# Nanobody substitutions against a DUF2141 domain

A glutamate stands out at this binding site, a negative charge following a run of hydrophobic residues along one strand. It belongs to the target, a DUF2141 domain-containing protein from candidate-phyla bacteria. The binder is a 126-residue nanobody. All structures and binding effects here come from computation, and only experiments could confirm them.

Target sequence: MWLGGVLALLSAATAAPEPATARPETPSTIAVHVRGARSSRGELVVVLYGANPDDFLKKGRRLARERVPARTEAVTVRLAAPGPGLYAVAVYHDENGNRKFDRRWFGLPVEGFGVSNNPKVTLRAPSHAEAAFPVGRGLAVVEISLRY

Starting nanobody: EVQLVESGGGLVQPGGSLRLSCAASGRTSGIYVLAWFRQAPGQEREFVAGIHFRIGLDLYADSVRGRFTNSRDNSKNTLYLQMNSLRAEDTAVYYCAADVSYKGVTHFTSDEFEYWGQGTLVTVSS

Predicted starting complex, target first:
């Protein structure tokens, strides 16, 4: 009978579709220490960007995002990075809870804002080059101060 | 200009506990990170635990989280490492290391640290 569930062998014999990945990436951890929130309203939103400057601060281009309740005390937020590389971190204080990235007011923030390396505030938004920092294997700690 | 002296190593059975001490002297006011590293035979030095004094944050390697605890006595400039639930793989020479060069980002790799103690041996064996 053709129904003899020998079908079973079928698929087993073709387990040849090897996963493309021979080795898993070694994750890196970035501990982001955020200070300077002016109030405990809303959330702190911590966003990780990779090495491509064109992705920096762009909607939909983040590598990772964490949201935590805002506190006037400093908080530490952990981000998982896919491995060693160049990264940039942005943080904003979503005080009104609208859950949107700061619209287009990066040069004069409507809400609290900061990026890695704490570059000097100018008339323009911080560049990827100003915020970028290398990450190796394991743990890195970066301090970010919010400005309003 | 910073001197670090470790103590407290010894022989202990699996599941046992030890407390390591790192006494810092010299220009200690410049230390912004004080950390424990360890090196097993044939291995590279690896980060174990540390205190980032500038931000007041205790940090642990994943392999020791929940078993090892930092503490400190600022009046004695001493960092302690309480090691509980010790395992054979914790056998190593434990080093205290200090970083005095703040850059806004801290990497917990041995090449970031300028000052090192001489080490204290911890052996976990039956």
């Amino acid at each position: 009978m053709w129904l003899g569930g020998v079908l079973a062998l079928l698929s087993a014999a073709t387990a040849a579709p090897e996963p493309a990945t021979a080795r898993p990436e070694t994750p890196s951890t970035i501990a982001v220490h955020v200070r300077g929130a002016r109030s405990s309203r809303g959330e702190l939103v911590v966003v990780l960007y990779g090495a491509n400057p064109d992705d920096f601060l762009k909607k939909g281009r983040r590598l990772a995002r964490e949201r935590v309740p805002a506190r006037t005390e400093a908080v530490t937020v952990r981000l998982a990075a896919p491995g060693p590389g160049l990264y940039a971190v942005a943080v904003y204080h979503d005080e009104n809870g609208n859950r949107k990235f700061d619209r287009r007011w990066f040069g004069l923030p409507v809400e609290g804002f900061g990026v890695s390396n704490n570059p000097k505030v100018t008339l323009r938004a911080p560049s990827h080059a100003e915020a970028a920092f290398p990450v190796g294997r394991g743990l890195a700690v970066v301090e970010i101060s919010l400005r309003y | 200009e910073v001197q670090l002296v470790e103590s407290g190593g010894g022989l202990v059975q699996p599941g046992g506990s030890l407390r390591l001490s790192c006494a810092a002297s010299g220009r200690t006011s410049g230390i912004y990170v004080l950390a424990w590293f360890r090196q097993a035979p044939g291995q590279e030095r690896e980060f174990v635990a540390g205190i980032h004094f500038r931000i007041g944050l205790d940090l642990y390697a994943d392999s020791v989280r929940g078993r090892f605890t930092n503490s400190r006595d600022n009046s004695k400039n001493t960092l302690y490492l309480q090691m509980n639930s010790l395992r054979a793989e914790d056998t190593a020479v434990y080093y205290c290391a200090a970083d005095v060069s703040y850059k806004g980002v801290t990497h917990f790799t041995s090449d970031e640290f300028e000052y090192w103690g001489q080490g204290t041996l911890v052996t976990v064996s039956s």

Residues are numbered sequentially along each chain, with no antibody numbering scheme. The glutamate is target Glu143. In the starting model, the binder's CDR3 loop runs alongside its strand, with Gly104, Thr106 and Phe108 making backbone hydrogen bonds to target Glu143, Val141 and Leu139, respectively. Binder Arg54 in CDR2 forms a salt bridge with Glu143, and binder Tyr102 in CDR3 hydrogen-bonds to it.

Every substitution is in the binder. Each variant is made from and compared with the baseline, the best design so far.

## Ile55 to Ser, Leu59 to Tyr and Val105 to His

Do these substitutions make the nanobody a weaker binder? Yes, it is predicted to be far weaker.

In the baseline, CDR2's Ile55 rests against target His33 and Glu143, and Leu59 against target Leu139 and Val141. CDR3's Val105 meets target Phe133 and Val142. The variant cannot be placed reliably, so its contacts are unknown. Putting polar groups at three hydrophobic contacts is a plausible cause, and the starting design remains the baseline.

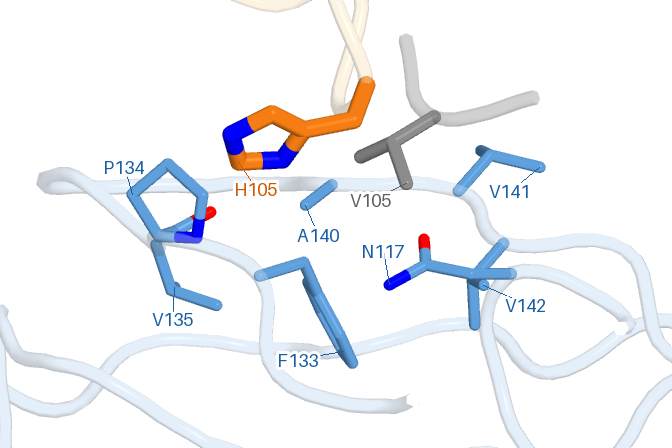
Val105 to His is shown near target Phe133 and Val142, with the variant laid onto the earlier pose, the old side chain gray, the new one orange and target residues blue. Throughout, dashed lines are the polar contacts of just the one model drawn; the description keeps to bonds found in a majority of the models.

## Arg54 to Tyr and Ile55 to Val

How does this CDR2 pair affect affinity? Predicted affinity falls sharply.

Tyrosine lacks the positive charge that lets Arg54 pair with target Glu143, and valine offers one carbon fewer than Ile55 to target His33 and Glu143. Either could matter, but no dependable model of the complex emerges to show how. The pair is dropped.

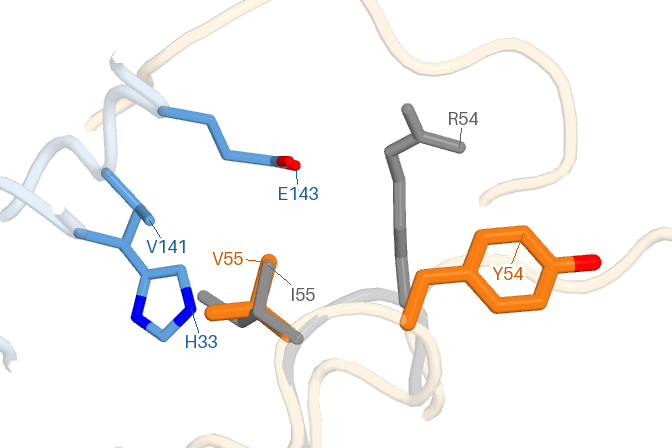
Arg54 to Tyr and Ile55 to Val appear with target His33, Val141 and Glu143, the variant overlaid on the earlier pose.

## His52 to Lys, Ile55 to His and Val105 to Phe

Is this variant's binding stronger or weaker? It is computed to be much weaker.

Baseline His52, in CDR2, only grazes target Val141 and Glu143. Lysine might seem a good partner for the glutamate, but it arrives with a polar ring at 55 and a bulky ring at 105, where valine already reaches target Phe133 and Val142. Crowding is possible, though the variant's position is too uncertain to tell. The baseline stands.

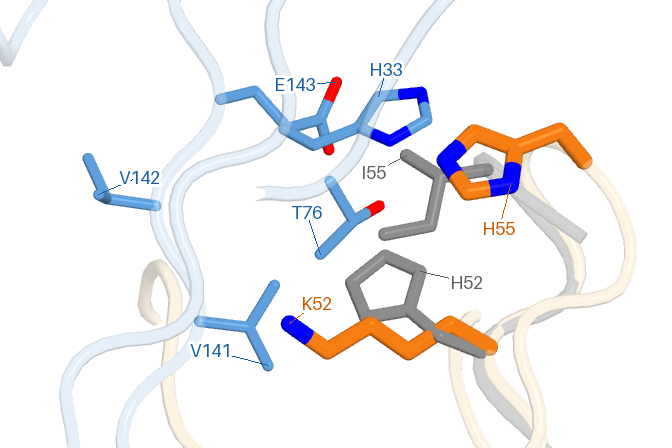
His52 to Lys and Ile55 to His are superposed on the earlier pose near target His33, Val141 and Glu143.

## Ile55 to Leu, Gly104 to Ser and Phe108 to Trp

Are these substitutions tolerated without loss of affinity? No, the predicted loss is large.

Leucine moves the branch point of the side chain facing target His33. Serine adds a side chain where the binder's backbone pairs with target Glu143, and tryptophan enlarges the ring lying on target Leu139 and Val141. No trustworthy binding arrangement is found, and the three effects cannot be separated. The baseline is unchanged.

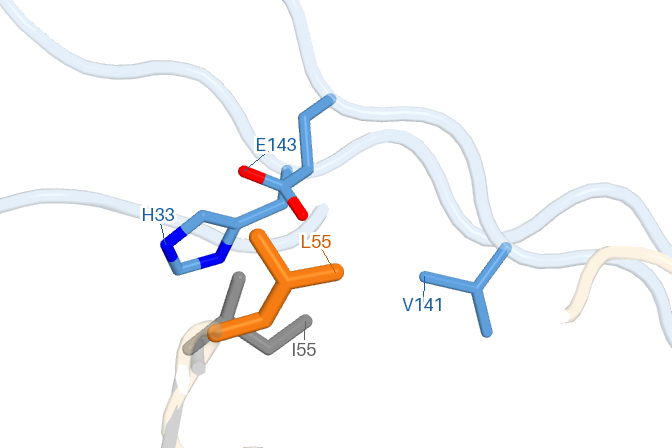
Ile55 to Leu is drawn with target His33, Val141 and Glu143, the variant placed onto the earlier pose.

## Leu59 to Thr, Thr106 to Val and His107 to Asn

Does this trio weaken binding? No, the model makes it far stronger.

His107 hydrogen-bonds to the backbone of target Pro134. Asn107 keeps that bond, adds one to the backbone of target Gly136 and nestles against target Val135, so its compact amide appears well suited to this turn in the target chain. Val106 retains the backbone bond to target Val141, and valine generally favors a strand conformation. The smaller Thr59 still touches target Leu139 but gives up Val141.

Nearby, binder Leu57 shifts from target Thr76 to Val141, and binder Thr109 gains contact with target Gly136. Asn107 offers the most visible explanation, but the gain belongs to the three substitutions together. This variant becomes the baseline.

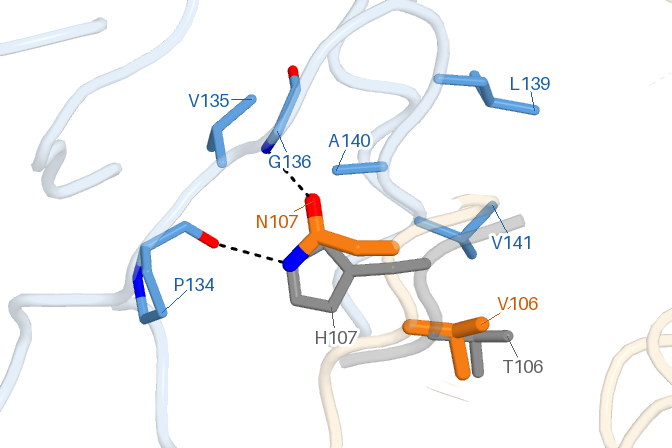
Thr106 to Val and His107 to Asn are shown beside target Pro134, Val135, Gly136 and Val141.

## Tyr102 to Phe and Phe108 to Leu

What is the effect of this CDR3 pair on affinity? Computed affinity decreases greatly.

Tyr102 lies against target Glu143 in this baseline, whereas Phe102, without the hydroxyl, hardly reaches it. Binder Arg54 also loses its salt bridge to Glu143. Leu108 keeps the backbone bond and side-chain contact with target Leu139 but lets go of Val141, and the new contacts of binder Leu57 and Thr109 disappear. A looser hold on the glutamate may contribute, and neither substitution is kept.

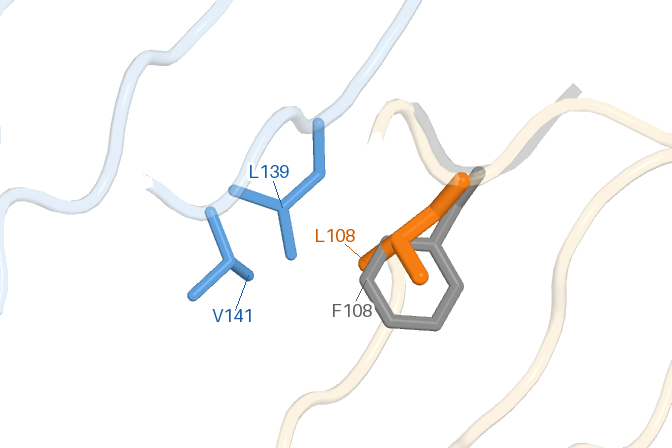
Phe108 to Leu is shown with target Leu139 and Val141.

## Ile55 to Phe, Tyr102 to Gly and Thr109 to Leu

Which word fits this variant's binding, stronger or weaker? Weaker, by a wide predicted margin.

Glycine removes the side chain that meets target Glu143, while phenylalanine puts a large ring between that residue and target His33. Leucine adds bulk where CDR3's Thr109 touches target Gly136. The binder finds no convincing placement, so lost contact and crowding are only possible explanations. The baseline stays.

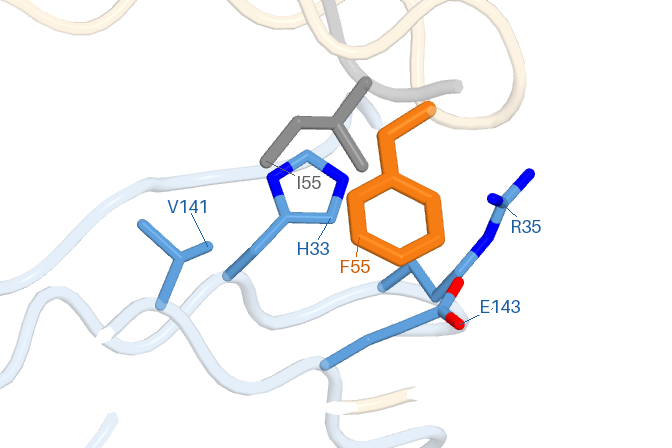
Ile55 to Phe is drawn near target His33, Arg35, Val141 and Glu143.

## Tyr102 to Pro, Val105 to Ile and Phe108 to Trp

Can the binder take these substitutions and keep its affinity? No, much of the predicted affinity is lost.

Proline removes the ring beside target Glu143 and restricts the CDR3 backbone. Isoleucine needs more room against target Phe133 and Val142, as does tryptophan against target Leu139 and Val141. As with the earlier Trp108 variant, the modelled complex is unreliable, though both carry other changes. None of the three is adopted.

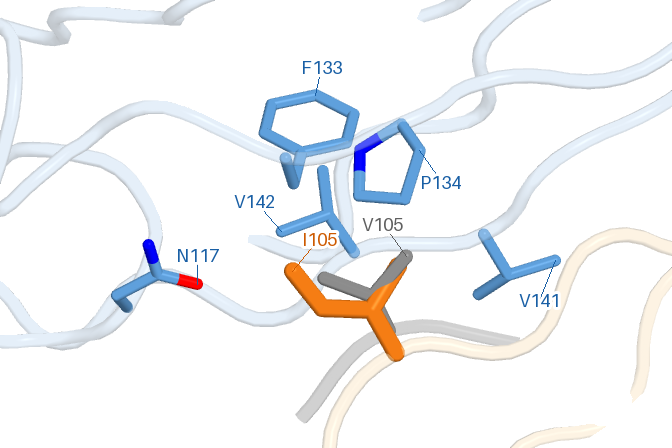
Val105 to Ile appears with target Phe133, Pro134 and Val142.

## Gly104 to Ser and Phe108 to Met

Does this pair make the nanobody a weaker binder? No, it is predicted to be a stronger one.

Ser104 preserves glycine's backbone bond to target Glu143. Met108 keeps both the backbone bond and side-chain contact with target Leu139, while losing the ring's contact with Val141. Binder Leu57 also leaves target Val141, and binder Thr109 leaves target Gly136.

The contacts do not explain the gain. Serine may steady the loop, or flexible methionine may fit more comfortably. Ser104 also appeared in an earlier, poorly scoring variant, which shows how little a combination says about one member. Both substitutions join the baseline.

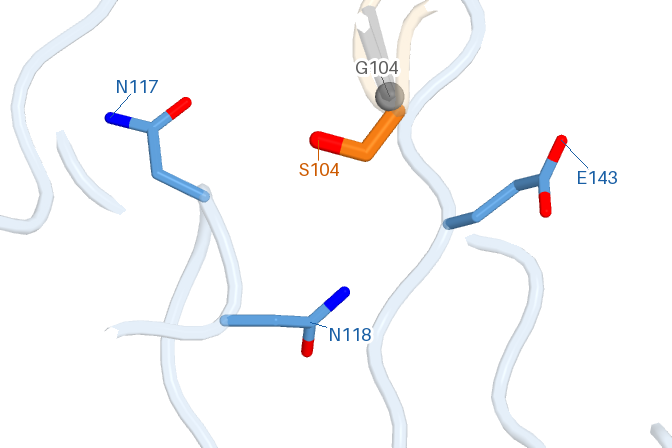
Gly104 to Ser is shown near target Asn117, Asn118 and Glu143.

## Tyr32 to Thr and Ile55 to Leu

How do these substitutions change affinity? Modelled affinity decreases.

Neither tyrosine nor threonine at CDR1 position 32 makes a lasting target contact, and Leu55 touches target His33 and Glu143 as isoleucine does. The losses lie elsewhere: binder His52 leaves target Val141, and binder Tyr102, which hydrogen-bonds to and leans on Glu143 in this baseline, does neither. The pair may disturb the positioning of neighboring side chains, and it is set aside.

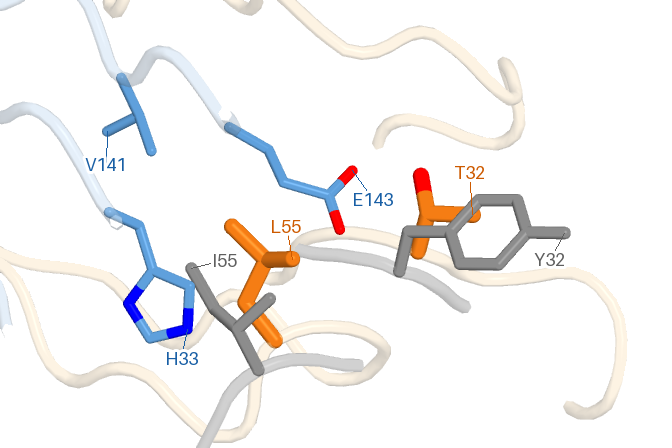
Tyr32 to Thr and Ile55 to Leu are shown with target His33, Val141 and Glu143.

## Leu57 to Ser and Lys103 to Gln

Is binding stronger or weaker with this pair? Far weaker, in the prediction.

CDR2's Leu57 sits against target Thr76, whereas the small, polar serine only brushes Thr76 and His33. In CDR3, glutamine loses Lys103's faint contact with target Glu143, along with the positive charge.

New contacts do form: binder Thr59 meets target Val141, and in the framework, Asp62 hydrogen-bonds to target Thr29 and Arg65 presses against the like-charged target Arg78. They apparently fail to compensate, and the baseline is retained.

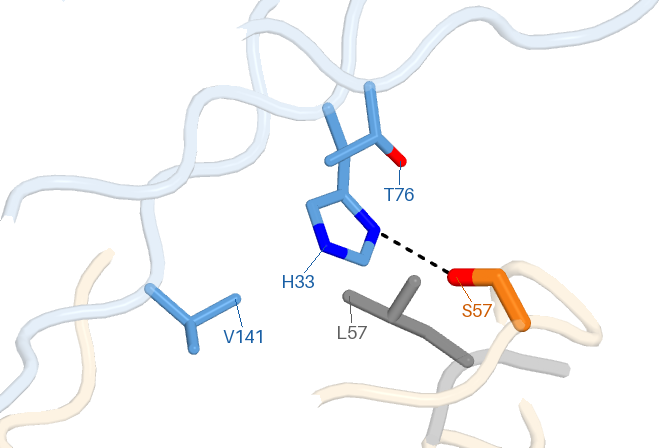
Leu57 to Ser is drawn with target His33, Thr76 and Val141.

## Tyr102 to Phe and Met108 to Thr

Is this pair tolerated without loss of affinity? No, computed affinity drops steeply.

Phe102 cannot make tyrosine's hydrogen bond to target Glu143, and it has no persistent target contact. Thr108 keeps methionine's contacts with target Leu139 and even adds a hydrogen bond to that residue's backbone. The missing hydroxyl at 102 is therefore the likelier cause, although it is not tested alone. The baseline holds.

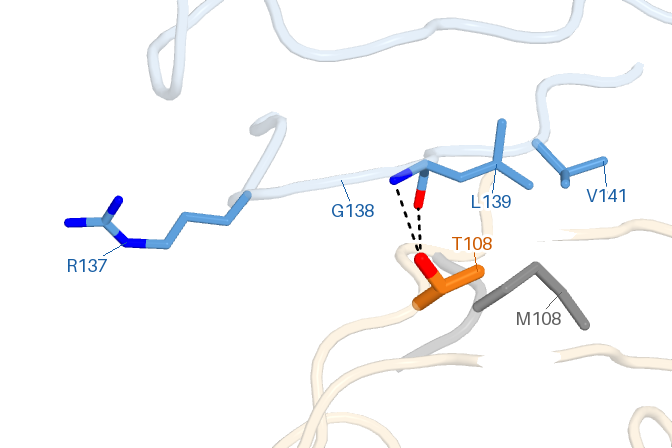
Met108 to Thr appears beside target Arg137, Gly138, Leu139 and Val141.

## Ile55 to Ala, Ser104 to Thr and Val106 to Ile

Do these substitutions weaken binding? Yes, greatly, according to the model.

Thr104 and Ile106 maintain the backbone bonds to target Glu143 and Val141. The short Ala55 still reaches target His33 but not Glu143, and binder Tyr102 stops leaning on the glutamate too. Strand pairing alone thus seems insufficient when side-chain contact around Glu143 thins out. The variant is discarded.

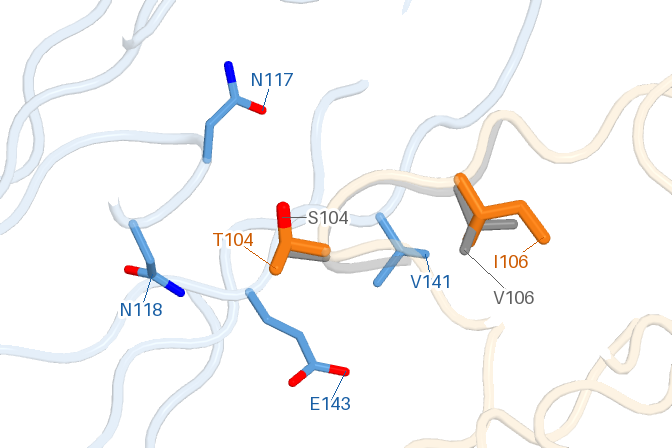
Ser104 to Thr and Val106 to Ile are shown near target Asn117, Asn118, Val141 and Glu143.

## Gly56 to Asn, Ser101 to Thr and Lys103 to Ser

What do these substitutions do to affinity? They have no discernible effect on predicted affinity.

Position 56 in CDR2 and position 101 in CDR3 have no sustained target contact before or after. Ser103 skims target Glu143, as lysine does. The charge at 103 therefore looks dispensable, which points toward Ser57 as the likelier problem in the earlier Gln103 variant. With no gain, the baseline stays.

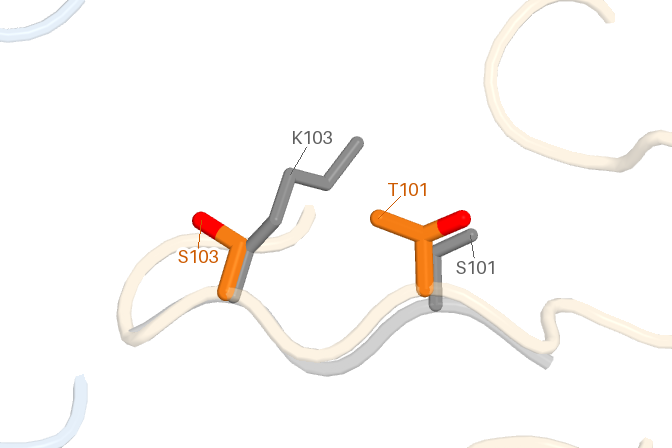
Ser101 to Thr and Lys103 to Ser are shown with no target residue close enough to draw.

## Tyr102 to Thr and Thr109 to Gly

Is this variant a stronger or a weaker binder? It is predicted to be a much weaker one.

Threonine has a hydroxyl, but on a far shorter side chain, and Thr102 loses all steady contact with target Glu143. Gly109 gives up only a marginal touch on target Arg137, though it may also loosen the loop. The result suggests that position 102 needs reach as well as a hydroxyl. Neither substitution is carried forward.

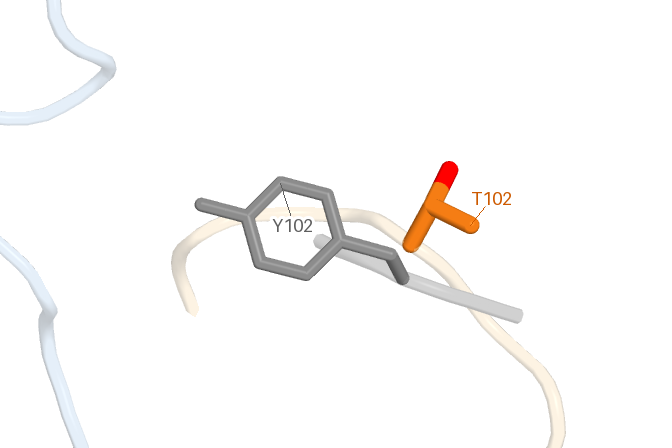
Tyr102 to Thr is shown with the old binder laid onto the new pose and no target residue near enough to draw.

## The best design and what the target favors

The best design carries Leu59 to Thr, Gly104 to Ser, Thr106 to Val, His107 to Asn and Phe108 to Met. It is predicted to bind far better than the starting nanobody, and its interface is modelled with confidence.

Final sequence: EVQLVESGGGLVQPGGSLRLSCAASGRTSGIYVLAWFRQAPGQEREFVAGIHFRIGLDTYADSVRGRFTNSRDNSKNTLYLQMNSLRAEDTAVYYCAADVSYKSVVNMTSDEFEYWGQGTLVTVSS

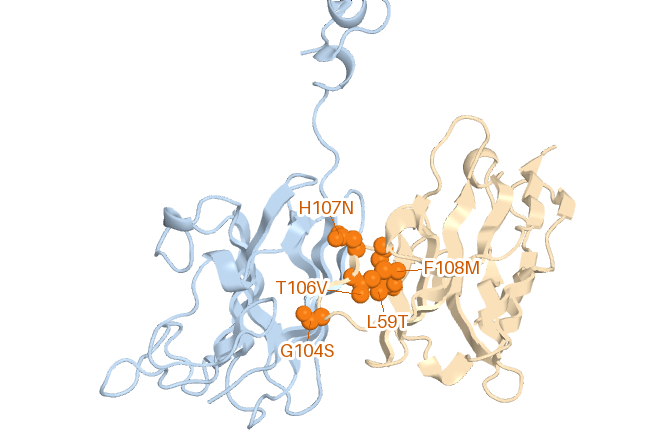
The whole final complex is shown with the target pale blue, the binder pale orange and the side chains that differ from the start as orange spheres.

The predictions favor a CDR3 that pairs its backbone with target Glu143, Val141 and Leu139 through binder positions 104, 106 and 108. The best combination puts a small serine at 104, valine at 106 and flexible methionine at 108. Between them, compact Val105 meets target Phe133 and Val142, and the amide of Asn107 bonds to the backbone of target Pro134 and Gly136.

Around target Glu143, the models favor a positive charge at binder position 54, a branched hydrophobic isoleucine at 55 and tyrosine's long, hydroxyl-tipped ring at 102. Binder Leu57 covers target Thr76, His52 touches target Val141, and Thr59 and framework Phe47 flank target Leu139. Framework Asp62 forms a salt bridge with target Arg78, although binder Arg65 keeps a like charge nearby.

The predictions argue against replacing binder Arg54, Ile55, Tyr102 or Val105, against a small polar residue at 57, and against tryptophan at 108. Positions 56, 101 and 103 appear more forgiving. Because every variant combines substitutions, each single-position preference remains an inference.